Target, a response regulator receiver protein from Cyanophyceae (possibly one domain of it): MNHVLRVGIVDDHELTRAALKLALLQDSSLEVIFSATNGNEAIEMVKEHDPDVIIIDLQMPSLDGLSASTQIKTLNSKTKIIIYSSVEDPQVEVMVQTAPVDAFCPKNAPTETLVSLIKELGKTQD
Starting binder, a 65-residue minibinder: SYLLRRLLSADFSDLDDDDLLVVRRAVHAGRGEITEEELESFDRDVDRVMEENRRRRRRRRRRRQ

Computed backbone of the complex, before any changes:
């Protein structure tokens, strides 16, 4: 029996959001249930939809992304957070060390790497 | 699909190389729904933007010297 994991996408770039939706829809065990353009919208969507996993891009303002991750975890949600960003982004090291996030996936990795992370994190229950 | 058509007609000039790779991989995964001509035109557009990105990086290095 396959669980369908409910996924949210957070990225301020419309084309990247569209590409991620298209890529994730190739896997029938995943459902993209919302996309958000910034951290404040992401917090609202997590409250409303309670996703299993969210994918947050660091190409948004980094302070907004850090604050959003922290507030999402404070909601006491079981939502898992994947940071999805450029390997050359210097903010990655800061975000990994200071934000309450569950995984990092570089954007230059194959899509299968991101999908595997979503499935690994979605399987863990509290 | 609607998402694929949106990506084929989009202006990528604001994307960095890593975002361009995300977009390219997504379109290539859906290539069975589009013509070879559409895919080739899309790949040319992506290549053009990547070259523009490289030119911007070279100009930035020269100005910092």
């Amino acid at each position: 029996m396959n669980h369908v994991l409910r996924v949210g996408i957070v990225d301020d770039h419309e084309l990247t959001r569209a590409a991620l939706k298209l890529a994730l829809l190739q896997d029938s065990s995943l459902e993209v249930i919302f996309s958000a353009t910034n951290g404040n919208e992401a917090i609202e969507m997590v409250k409303e939809h309670d996703p299993d996993v969210i994918i947050i891009d660091l190409q948004m303002p980094s302070l907004d992304g850090l604050s959003a991750s922290t507030q999402i975890k404070t909601l006491n949600s079981k939502t898992k957070i994947i940071i999805y960003s450029s390997v050359e982004d210097p903010q990655v090291e800061v975000m990994v060390q200071t934000a309450p996030v569950d995984a990092f996936c570089p954007k230059n990795a194959p899509t299968e790497t991101l999908v595997s992370l979503i499935k690994e994190l979605g399987k863990t229950q509290d | 699909s609607y998402l694929l058509r949106r990506l084929l007609s989009a202006d990528f000039s604001d994307l960095d190389d890593d975002d361009l790779l995300v977009v390219r991989r997504a379109v290539h995964a859906g290539r069975g729904e589009i013509t070879e001509e559409e895919l080739e035109s899309f790949d040319r557009d992506v290549d053009r933007v990547m070259e523009e990105n490289r030119r911007r990086r070279r100009r930035r290095r020269r100005r910092r010297q």

Response regulators are signalling proteins that are switched by phosphorylation. The site here centres on one target helix, Glu14 to Gln26, whose exposed face is rich in Leu and Ala. Around it lie polar neighbours: Asp11, His13, Tyr84, Ser86, Lys107, Asn108, Thr111 and Glu112. The binder lays two helices and the loop between them over this surface. Leu3, Leu4 and Leu7 on its first helix meet the greasy face, as do Val22, Val23 and Ala26 on its second. Arg6, Asp18, Asp19 and Arg25 handle the polar edge.

Nothing here has been tested at the bench: the structures, and every statement about binding, come from a computer model.

## Trial 1: Val22→Ala and Arg25→Glu

Both replacements are on the binder's second helix. Val22 packs against target Leu20, Tyr84 and Lys107. Arg25 hydrogen-bonds to the side chains of Tyr84 and Thr111 and to the backbone of Lys107 and Ala109.

Upon Val22→Ala and Arg25→Glu, the complex with the target is predicted to form far less readily, so the starting design remains the current lead. The model no longer settles on a reliable docking, so no new contacts can be read. Lost bulk at 22 and reversed charge at 25 are both plausible causes, and the pair can't be separated.

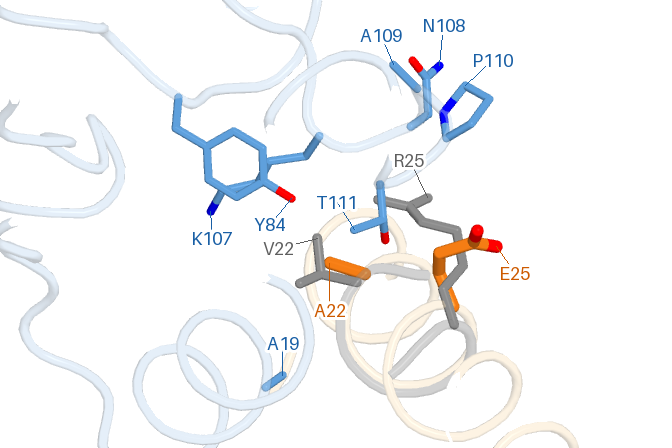
Close-up of Arg25→Glu and Val22→Ala, old side chains gray, new ones orange and target residues blue, including Tyr84, Lys107, Ala109 and Thr111. Dashes in these pictures mark polar contacts in a single prediction; the text goes by what most predictions agree on, which may be fewer bonds.

## Trial 2: Phe12→Leu and Ala26→Leu

Phe12, in the loop between the binder's helices, rests on target Leu15. Ala26, on the second helix, sits against target Ala19 and Leu22.

The variant with Phe12→Leu and Ala26→Leu is predicted to bind the target far less tightly than the current lead, which stays as it was. Again the model gives no dependable placement, so the new contacts are unknown. One replacement removes an aromatic ring and the other adds bulk where a small residue sat; either could be responsible.

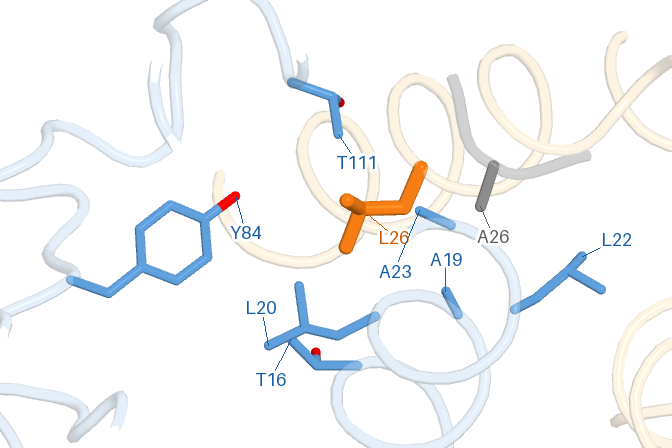
Close-up of Ala26→Leu with target residues including Ala19, Leu22, Ala23 and Thr111.

## Trial 3: Leu3→Tyr and Arg25→Asn

Leu3, near the start of the first helix, packs on target Ala18, Lys21 and Leu22. Arg25 has the hydrogen bonds described in Trial 1.

With Leu3→Tyr and Arg25→Asn, the binder is predicted to outperform the current lead, and it becomes the new one. Tyr3 keeps all three of Leu3's neighbours and adds target Leu25. Asn25 keeps only a hydrogen bond to the backbone of Ala109. Tyr's larger side chain probably helps it cover more of the greasy surface, though the two replacements were made together.

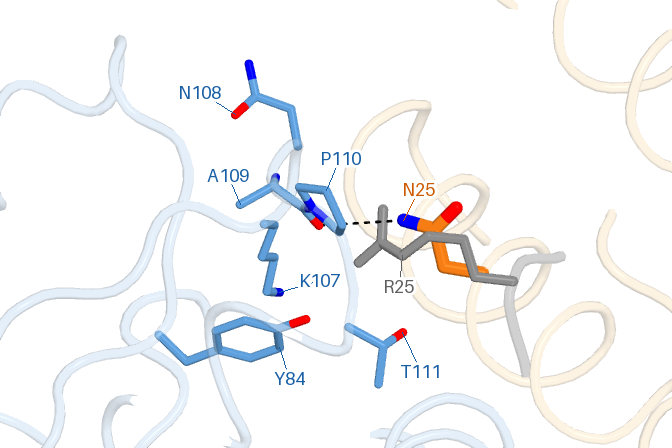
Close-up of Arg25→Asn with target residues including Tyr84, Lys107, Ala109 and Thr111.

## Trial 4: Ser9→Ala, Ala29→Leu and Gly30→Ala

Ser9, on the first helix, has no steady contact with the target. Ala29 and Gly30, further along the second helix, each just graze target Gln26.

Upon these three replacements, the complex is predicted to form more readily, and the variant becomes the current lead. Leu29 now packs on target Ala23 and Thr111, and Ala30 on Leu22. Asn25 loses its hydrogen bond to Ala109's backbone. The added nonpolar surface probably outweighs that loss, but the share owed to each replacement is unknown.

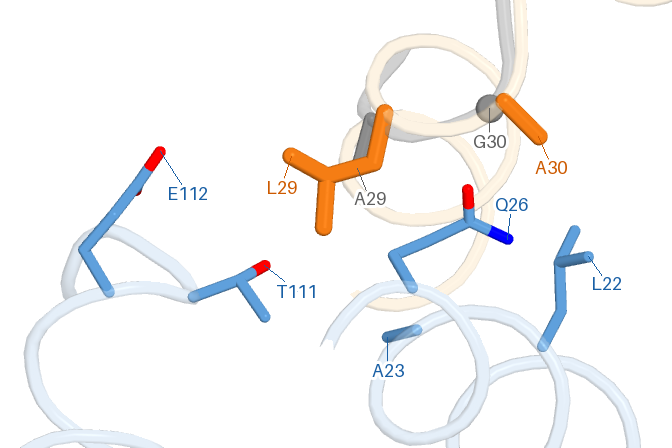
Close-up of Ala29→Leu and Gly30→Ala with target Leu22, Ala23, Gln26, Thr111 and Glu112.

## Trial 5: Leu7→Pro, Asp11→Tyr and Ala30→Thr

Leu7, in the middle of the first helix, packs on target Leu15, Ala18 and Ala19. Asp11, in the loop, only brushes Leu15. Ala30 packs on Leu22.

The variant with Leu7→Pro, Asp11→Tyr and Ala30→Thr is predicted to bind far less tightly than the current lead, which is kept. No trustworthy docking emerges, so none of the new contacts can be described. Proline fits poorly inside a helix, which makes Leu7→Pro a likely contributor, though not a proven one.

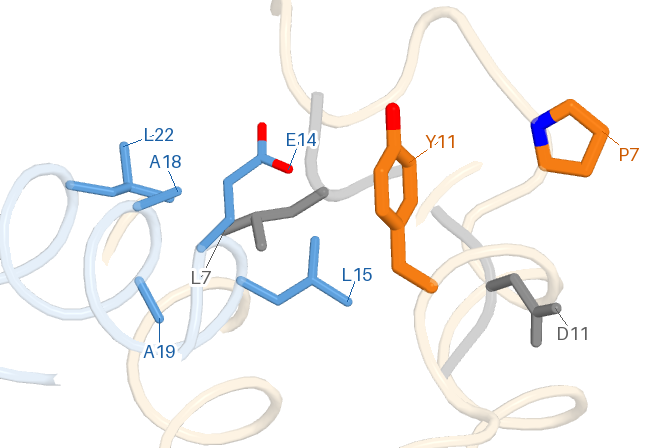
Close-up of Leu7→Pro and Asp11→Tyr, the variant laid onto the earlier design's pose, with target Glu14, Leu15, Ala18, Ala19 and Leu22.

## Trial 6: Leu21→Asn and Leu29→Met

Leu21, on the second helix, packs on target Asn108. Leu29 packs on Ala23 and Thr111.

Carrying Leu21→Asn and Leu29→Met, the binder is predicted to match the current lead, which stays in place. Asn21 swaps its packing for a hydrogen bond to the backbone of Lys107. Met29 keeps both of Leu29's neighbours and adds Gln26. Met is also nonpolar and of similar size to Leu, which probably explains why position 29 changes so little.

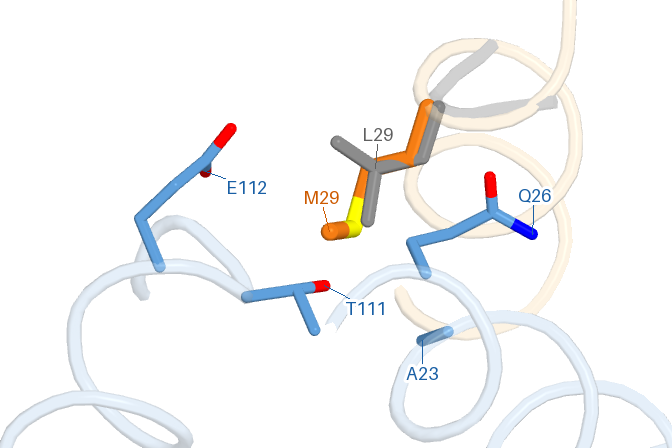
Close-up of Leu29→Met with target Ala23, Gln26, Thr111 and Glu112.

## Trial 7: Arg6→Met and Asn25→Gly

Arg6, on the first helix, packs on target Glu14 and forms a salt bridge with it. Asn25 now only skims Ala109 and Thr111.

Upon Arg6→Met and Asn25→Gly, the complex is predicted to form about as readily as before, so the current lead stands. Met6 gives up the salt bridge and packs on Ala18 instead. Gly25 barely meets Thr111. Elsewhere, binder Leu29 gains Glu112, while binder Asp14 loses its packing and hydrogen bond with His13. Nonpolar contact may make up for the lost charge pairing.

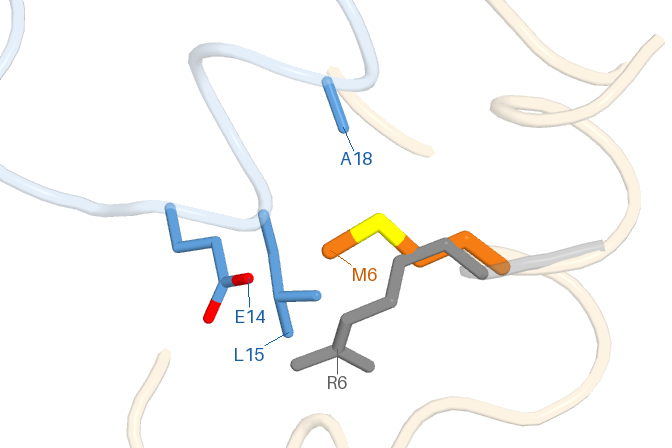
Close-up of Arg6→Met with target Glu14, Leu15 and Ala18.

## Trial 8: Leu4→Phe, Arg6→Tyr, Phe12→Leu and Asn25→His

Leu4, on the first helix, packs on target Leu22, and Phe12 on Leu15. Arg6 has its salt bridge with Glu14, and Asn25 its faint touch on Ala109 and Thr111.

This four-part variant is predicted to bind less tightly than the current lead, which is retained. Phe4 still packs on Leu22. Tyr6 hydrogen-bonds to Glu14 and also packs on it, Leu15 and Ala18. His25 hydrogen-bonds to Ala109's backbone and packs on Pro110. Leu12, however, hardly meets Leu15, and Asp14 loses His13. The smaller, non-aromatic residue at 12 may be part of the cost; the gains elsewhere leave the result only partly explained.

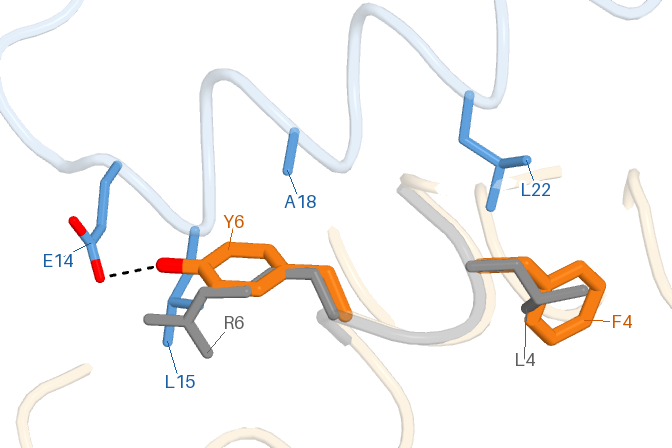
Close-up of Arg6→Tyr and Leu4→Phe with target Glu14, Leu15, Ala18 and Leu22.

## Trial 9: Leu21→His and Val49→Ala

Leu21 packs on target Asn108. Val49, on the binder's third helix, has no steady contact with the target.

With Leu21→His and Val49→Ala, the binder is predicted to outperform the current lead and takes its place. His21 still packs on Asn108, and Ala49 still touches nothing. Binder Asp19 gains packing on Thr16, while Asp14 loses its hydrogen bond to His13. A polar His may suit the polar Asn108, but the contacts barely change and don't really account for the gain.

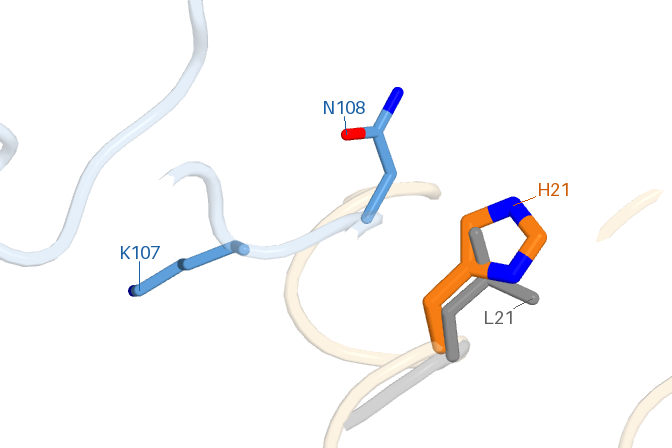
Close-up of Leu21→His with target Lys107 and Asn108.

## Trial 10: Arg6→His, Asn25→Ser, Glu33→His and Met50→Phe

Arg6 has its salt bridge with target Glu14. Asn25 grazes Ala109, Pro110 and Thr111, and Glu33, late in the second helix, grazes Gln26. Met50, on the third helix, has no steady contact.

Upon these four replacements, the complex is predicted to form more readily, and the variant becomes the current lead. His6 hydrogen-bonds to Glu14 and packs on both it and Leu15. Ser25 packs on Thr111 and hydrogen-bonds to its side chain and backbone. Positions 33 and 50 are as before, and Leu29 gains Glu112. A small polar residue probably suits the polar Thr111, but the credit can't be divided.

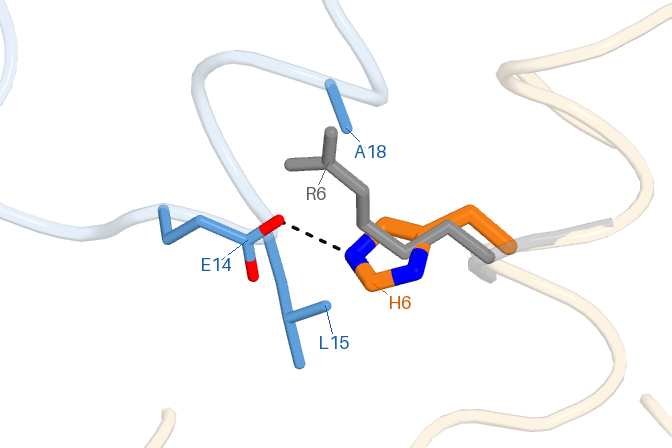
Close-up of Arg6→His with target Glu14, Leu15 and Ala18.

## Trial 11: Leu4→Met, Leu7→Val, Leu15→Phe and Ala30→Leu

Leu4 packs on target Leu22, and so does Ala30. Leu7 covers Leu15, Ala18 and Ala19. The binder's own Leu15, in the loop, packs on target His13 and Leu15.

The variant with all four is predicted to bind far less tightly than the current lead, which is kept. Met4 hardly reaches Leu22, and Val7 keeps only Ala19. Phe15 holds both old neighbours, and Leu30 adds Gln26. Tyr3 loses Ala18 and Lys21, and His6 loses its hydrogen bond to Glu14. Val is smaller than Leu, which probably explains the thinner cover at position 7.

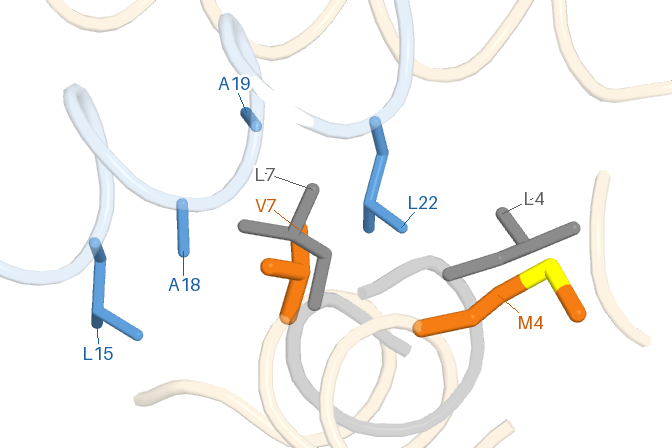
Close-up of Leu7→Val and Leu4→Met with target Leu15, Ala18, Ala19 and Leu22.

## Trial 12: Leu7→Glu and Val23→Ile

Leu7 again has target Leu15, Ala18 and Ala19. Val23, on the second helix, packs on Ala19.

Carrying Leu7→Glu and Val23→Ile, the binder is predicted to fall far short of the current lead, which stands. Glu7 packs only on Ala18 and comes close to the like-charged Glu14. Ile23 gains Leu15 and Thr16 while keeping Ala19, yet Tyr3 loses Ala18, Lys21 and Leu22. Placing a charge on a nonpolar patch is the likelier fault, though Val23→Ile isn't cleared.

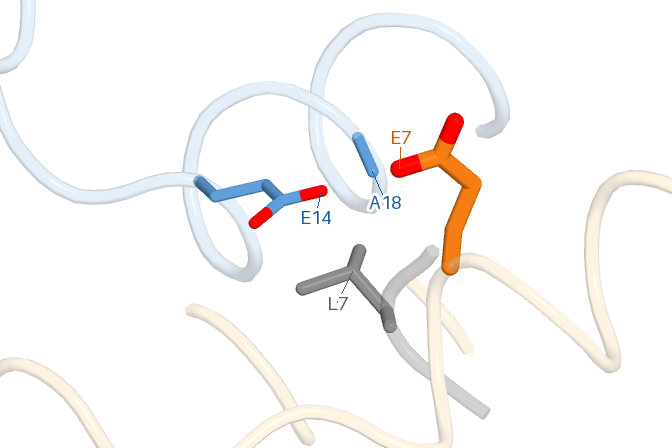
Close-up of Leu7→Glu, the old binder laid onto the new pose, with target Glu14 and Ala18.

## Trial 13: Asp11→Glu and Leu15→Phe

Both residues are in the binder's loop. Asp11 just brushes target Leu15, while the binder's Leu15 packs on target His13 and Leu15.

Upon Asp11→Glu and Leu15→Phe, the complex is predicted to form less readily, so the current lead stays. Both new residues keep the old contacts. The losses are next door: His6 no longer meets Glu14, and Phe12 no longer packs on target Leu15. The larger Phe may disturb its neighbours, but Asp11→Glu could also contribute.

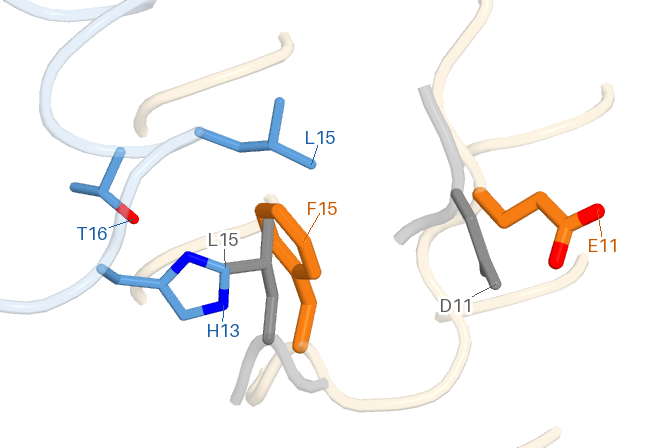
Close-up of Leu15→Phe and Asp11→Glu with target His13, Leu15 and Thr16.

## Trial 14: Asp18→Gly and His21→Phe

Asp18, at the start of the second helix, hydrogen-bonds to target Ser86 and packs on Ser86 and Lys107. His21 packs on Asn108.

The variant with Asp18→Gly and His21→Phe is predicted to bind about as tightly as the current lead, which is unchanged. Gly18 has no side chain to offer and barely touches Ser86 and Lys107. Phe21 still packs on Asn108. The hydrogen bond to Ser86 therefore seems to contribute little, unless Phe21 is making up for it.

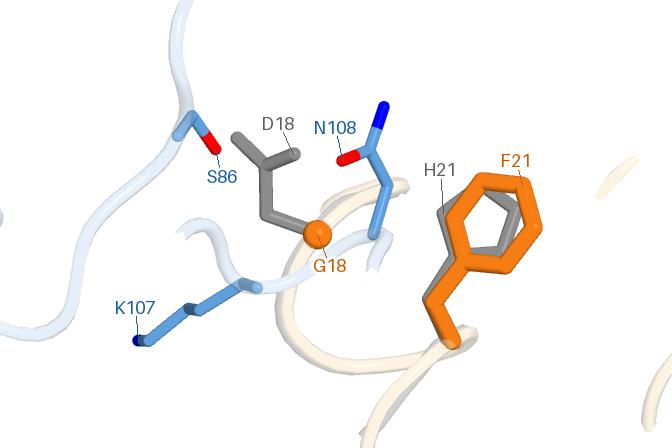
Close-up of Asp18→Gly and His21→Phe with target Ser86, Lys107 and Asn108.

## Trial 15: Ser1→Ala, Leu4→Ile, Ala26→Glu and Leu29→Ile

Ser1 faintly touches target Leu22 and Leu25, and Leu4 packs on Leu22. Ala26 sits on Ala19. Leu29 packs on Ala23, Gln26 and Glu112.

With these four, the binder is predicted to do far worse than the current lead, which is kept. Ala1 loses its touch, Ile4 keeps Leu22, and Ile29 keeps only Glu112. Glu26 actually gains: it packs on Ala19, Leu22 and Ala23 and hydrogen-bonds to Thr111 and to Ala23's backbone. Still, Ser25 loses its hydrogen bond to Thr111's side chain, and Val23 trades Ala19 for Leu15. A charge set among nonpolar residues is a plausible cost.

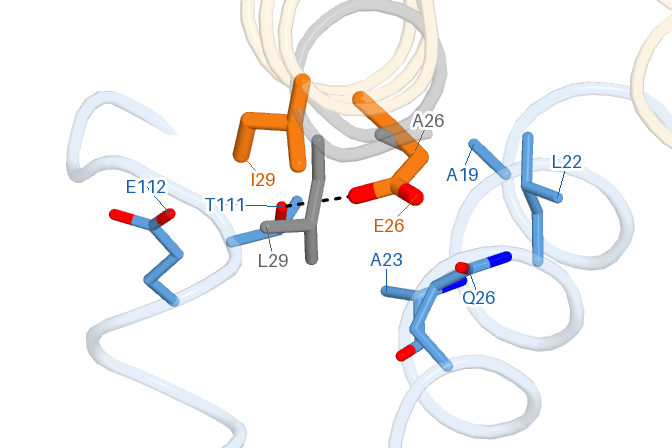
Close-up of Ala26→Glu and Leu29→Ile with target residues including Ala19, Leu22, Ala23 and Thr111.

## Trial 16: His6→Glu, Asp18→Gly and Leu29→Ala

His6 hydrogen-bonds to target Glu14 and packs on it and Leu15. Asp18 has its hydrogen bond to Ser86, and Leu29 its packing on Ala23, Gln26 and Glu112.

Upon these three replacements, the complex is predicted to form about as readily as before, and the current lead remains. That is despite visible losses: Glu6 sits near the like-charged Glu14, Gly18 barely touches Lys107, and Ala29 only skims Gln26, Thr111 and Glu112. The contacts don't explain why the result holds level.

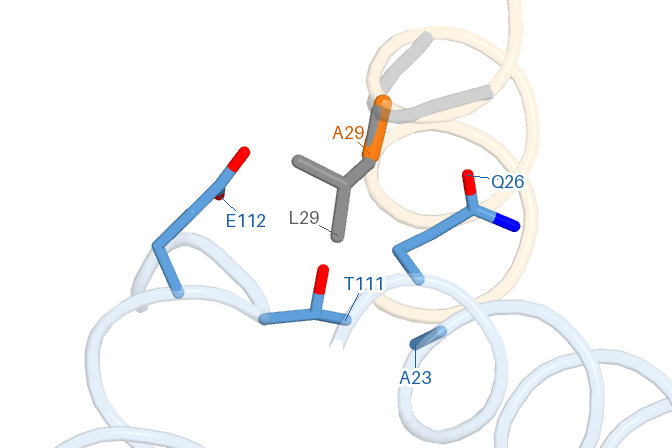
Close-up of Leu29→Ala with target Ala23, Gln26, Thr111 and Glu112.

## Trial 17: Asp14→Tyr and Leu29→Lys

Asp14, in the binder's loop, barely touches target His13. Leu29 has the packing listed in Trial 16.

The variant with Asp14→Tyr and Leu29→Lys is predicted to bind far less tightly than the current lead, which stays as it was. On paper it gains contacts: Tyr14 packs on His13 and Leu15, and Lys29 packs on Gln26 and Glu112 and forms a salt bridge with Glu112. Only Ala23 is lost. The contacts don't explain the drop.

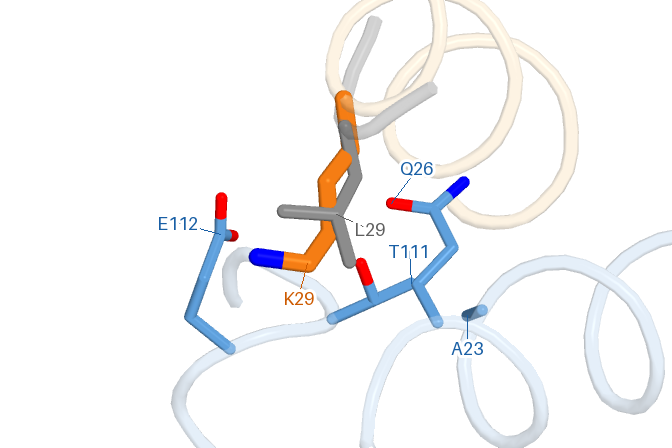
Close-up of Leu29→Lys with target Ala23, Gln26, Thr111 and Glu112.

## The best design

The overall best is the variant from Trial 10, which carries the replacements of Trials 3, 4, 9 and 10. It is predicted to bind far better than the starting design.

Final binder: SYYLRHLLAADFSDLDDDDLHVVRSAVHLARGHITEEELESFDRDVDRAFEENRRRRRRRRRRRQ

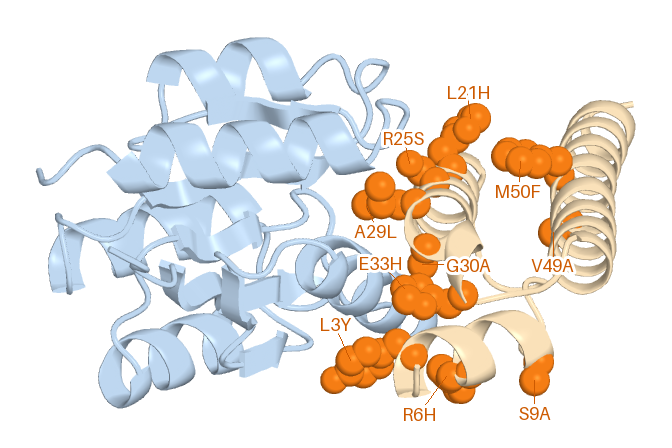
The whole final complex, target pale blue and binder pale orange, with side chains that differ from the start shown as orange spheres.

## What this target wants from a binder

The predictions favor a nonpolar core over the target's Leu15, Ala18, Ala19 and Leu22. Binder Leu7 is its clearest anchor: Pro, Val and Glu there all come with large predicted losses, though always alongside other replacements. Leu4 looks similar, since Phe, Met and Ile each appear only in weaker variants. A large side chain at position 3 is favored, with Tyr in the best design.

In the loop, the predictions favor keeping Phe12 and Leu15 against target Leu15. Phe12→Leu and Leu15→Phe each appear twice, always in weaker company. Asp11 is also best left alone, on thinner evidence.

On the second helix, position 26 is best kept small: both Leu and Glu there accompany large losses. Val22 and Val23 are worth keeping too, though each was varied only once, and never alone. Position 25 suits a small polar residue such as Ser beside Thr111, while Glu belongs to a much weaker pair.

Other positions are more forgiving. Position 6 accepts His, Met or even Glu near target Glu14 without a predicted loss, position 21 takes several kinds of side chain, and Asp18→Gly twice leaves the prediction level. At position 29, Leu, Met and Ala all appear in variants that hold up, while Lys and Ile appear only in much weaker ones.

The main things to avoid are charge or proline within the nonpolar core, and extra bulk where Ala26 sits. More contacts alone are a poor guide: Trials 15 and 17 both gain some and are still predicted to bind far less well.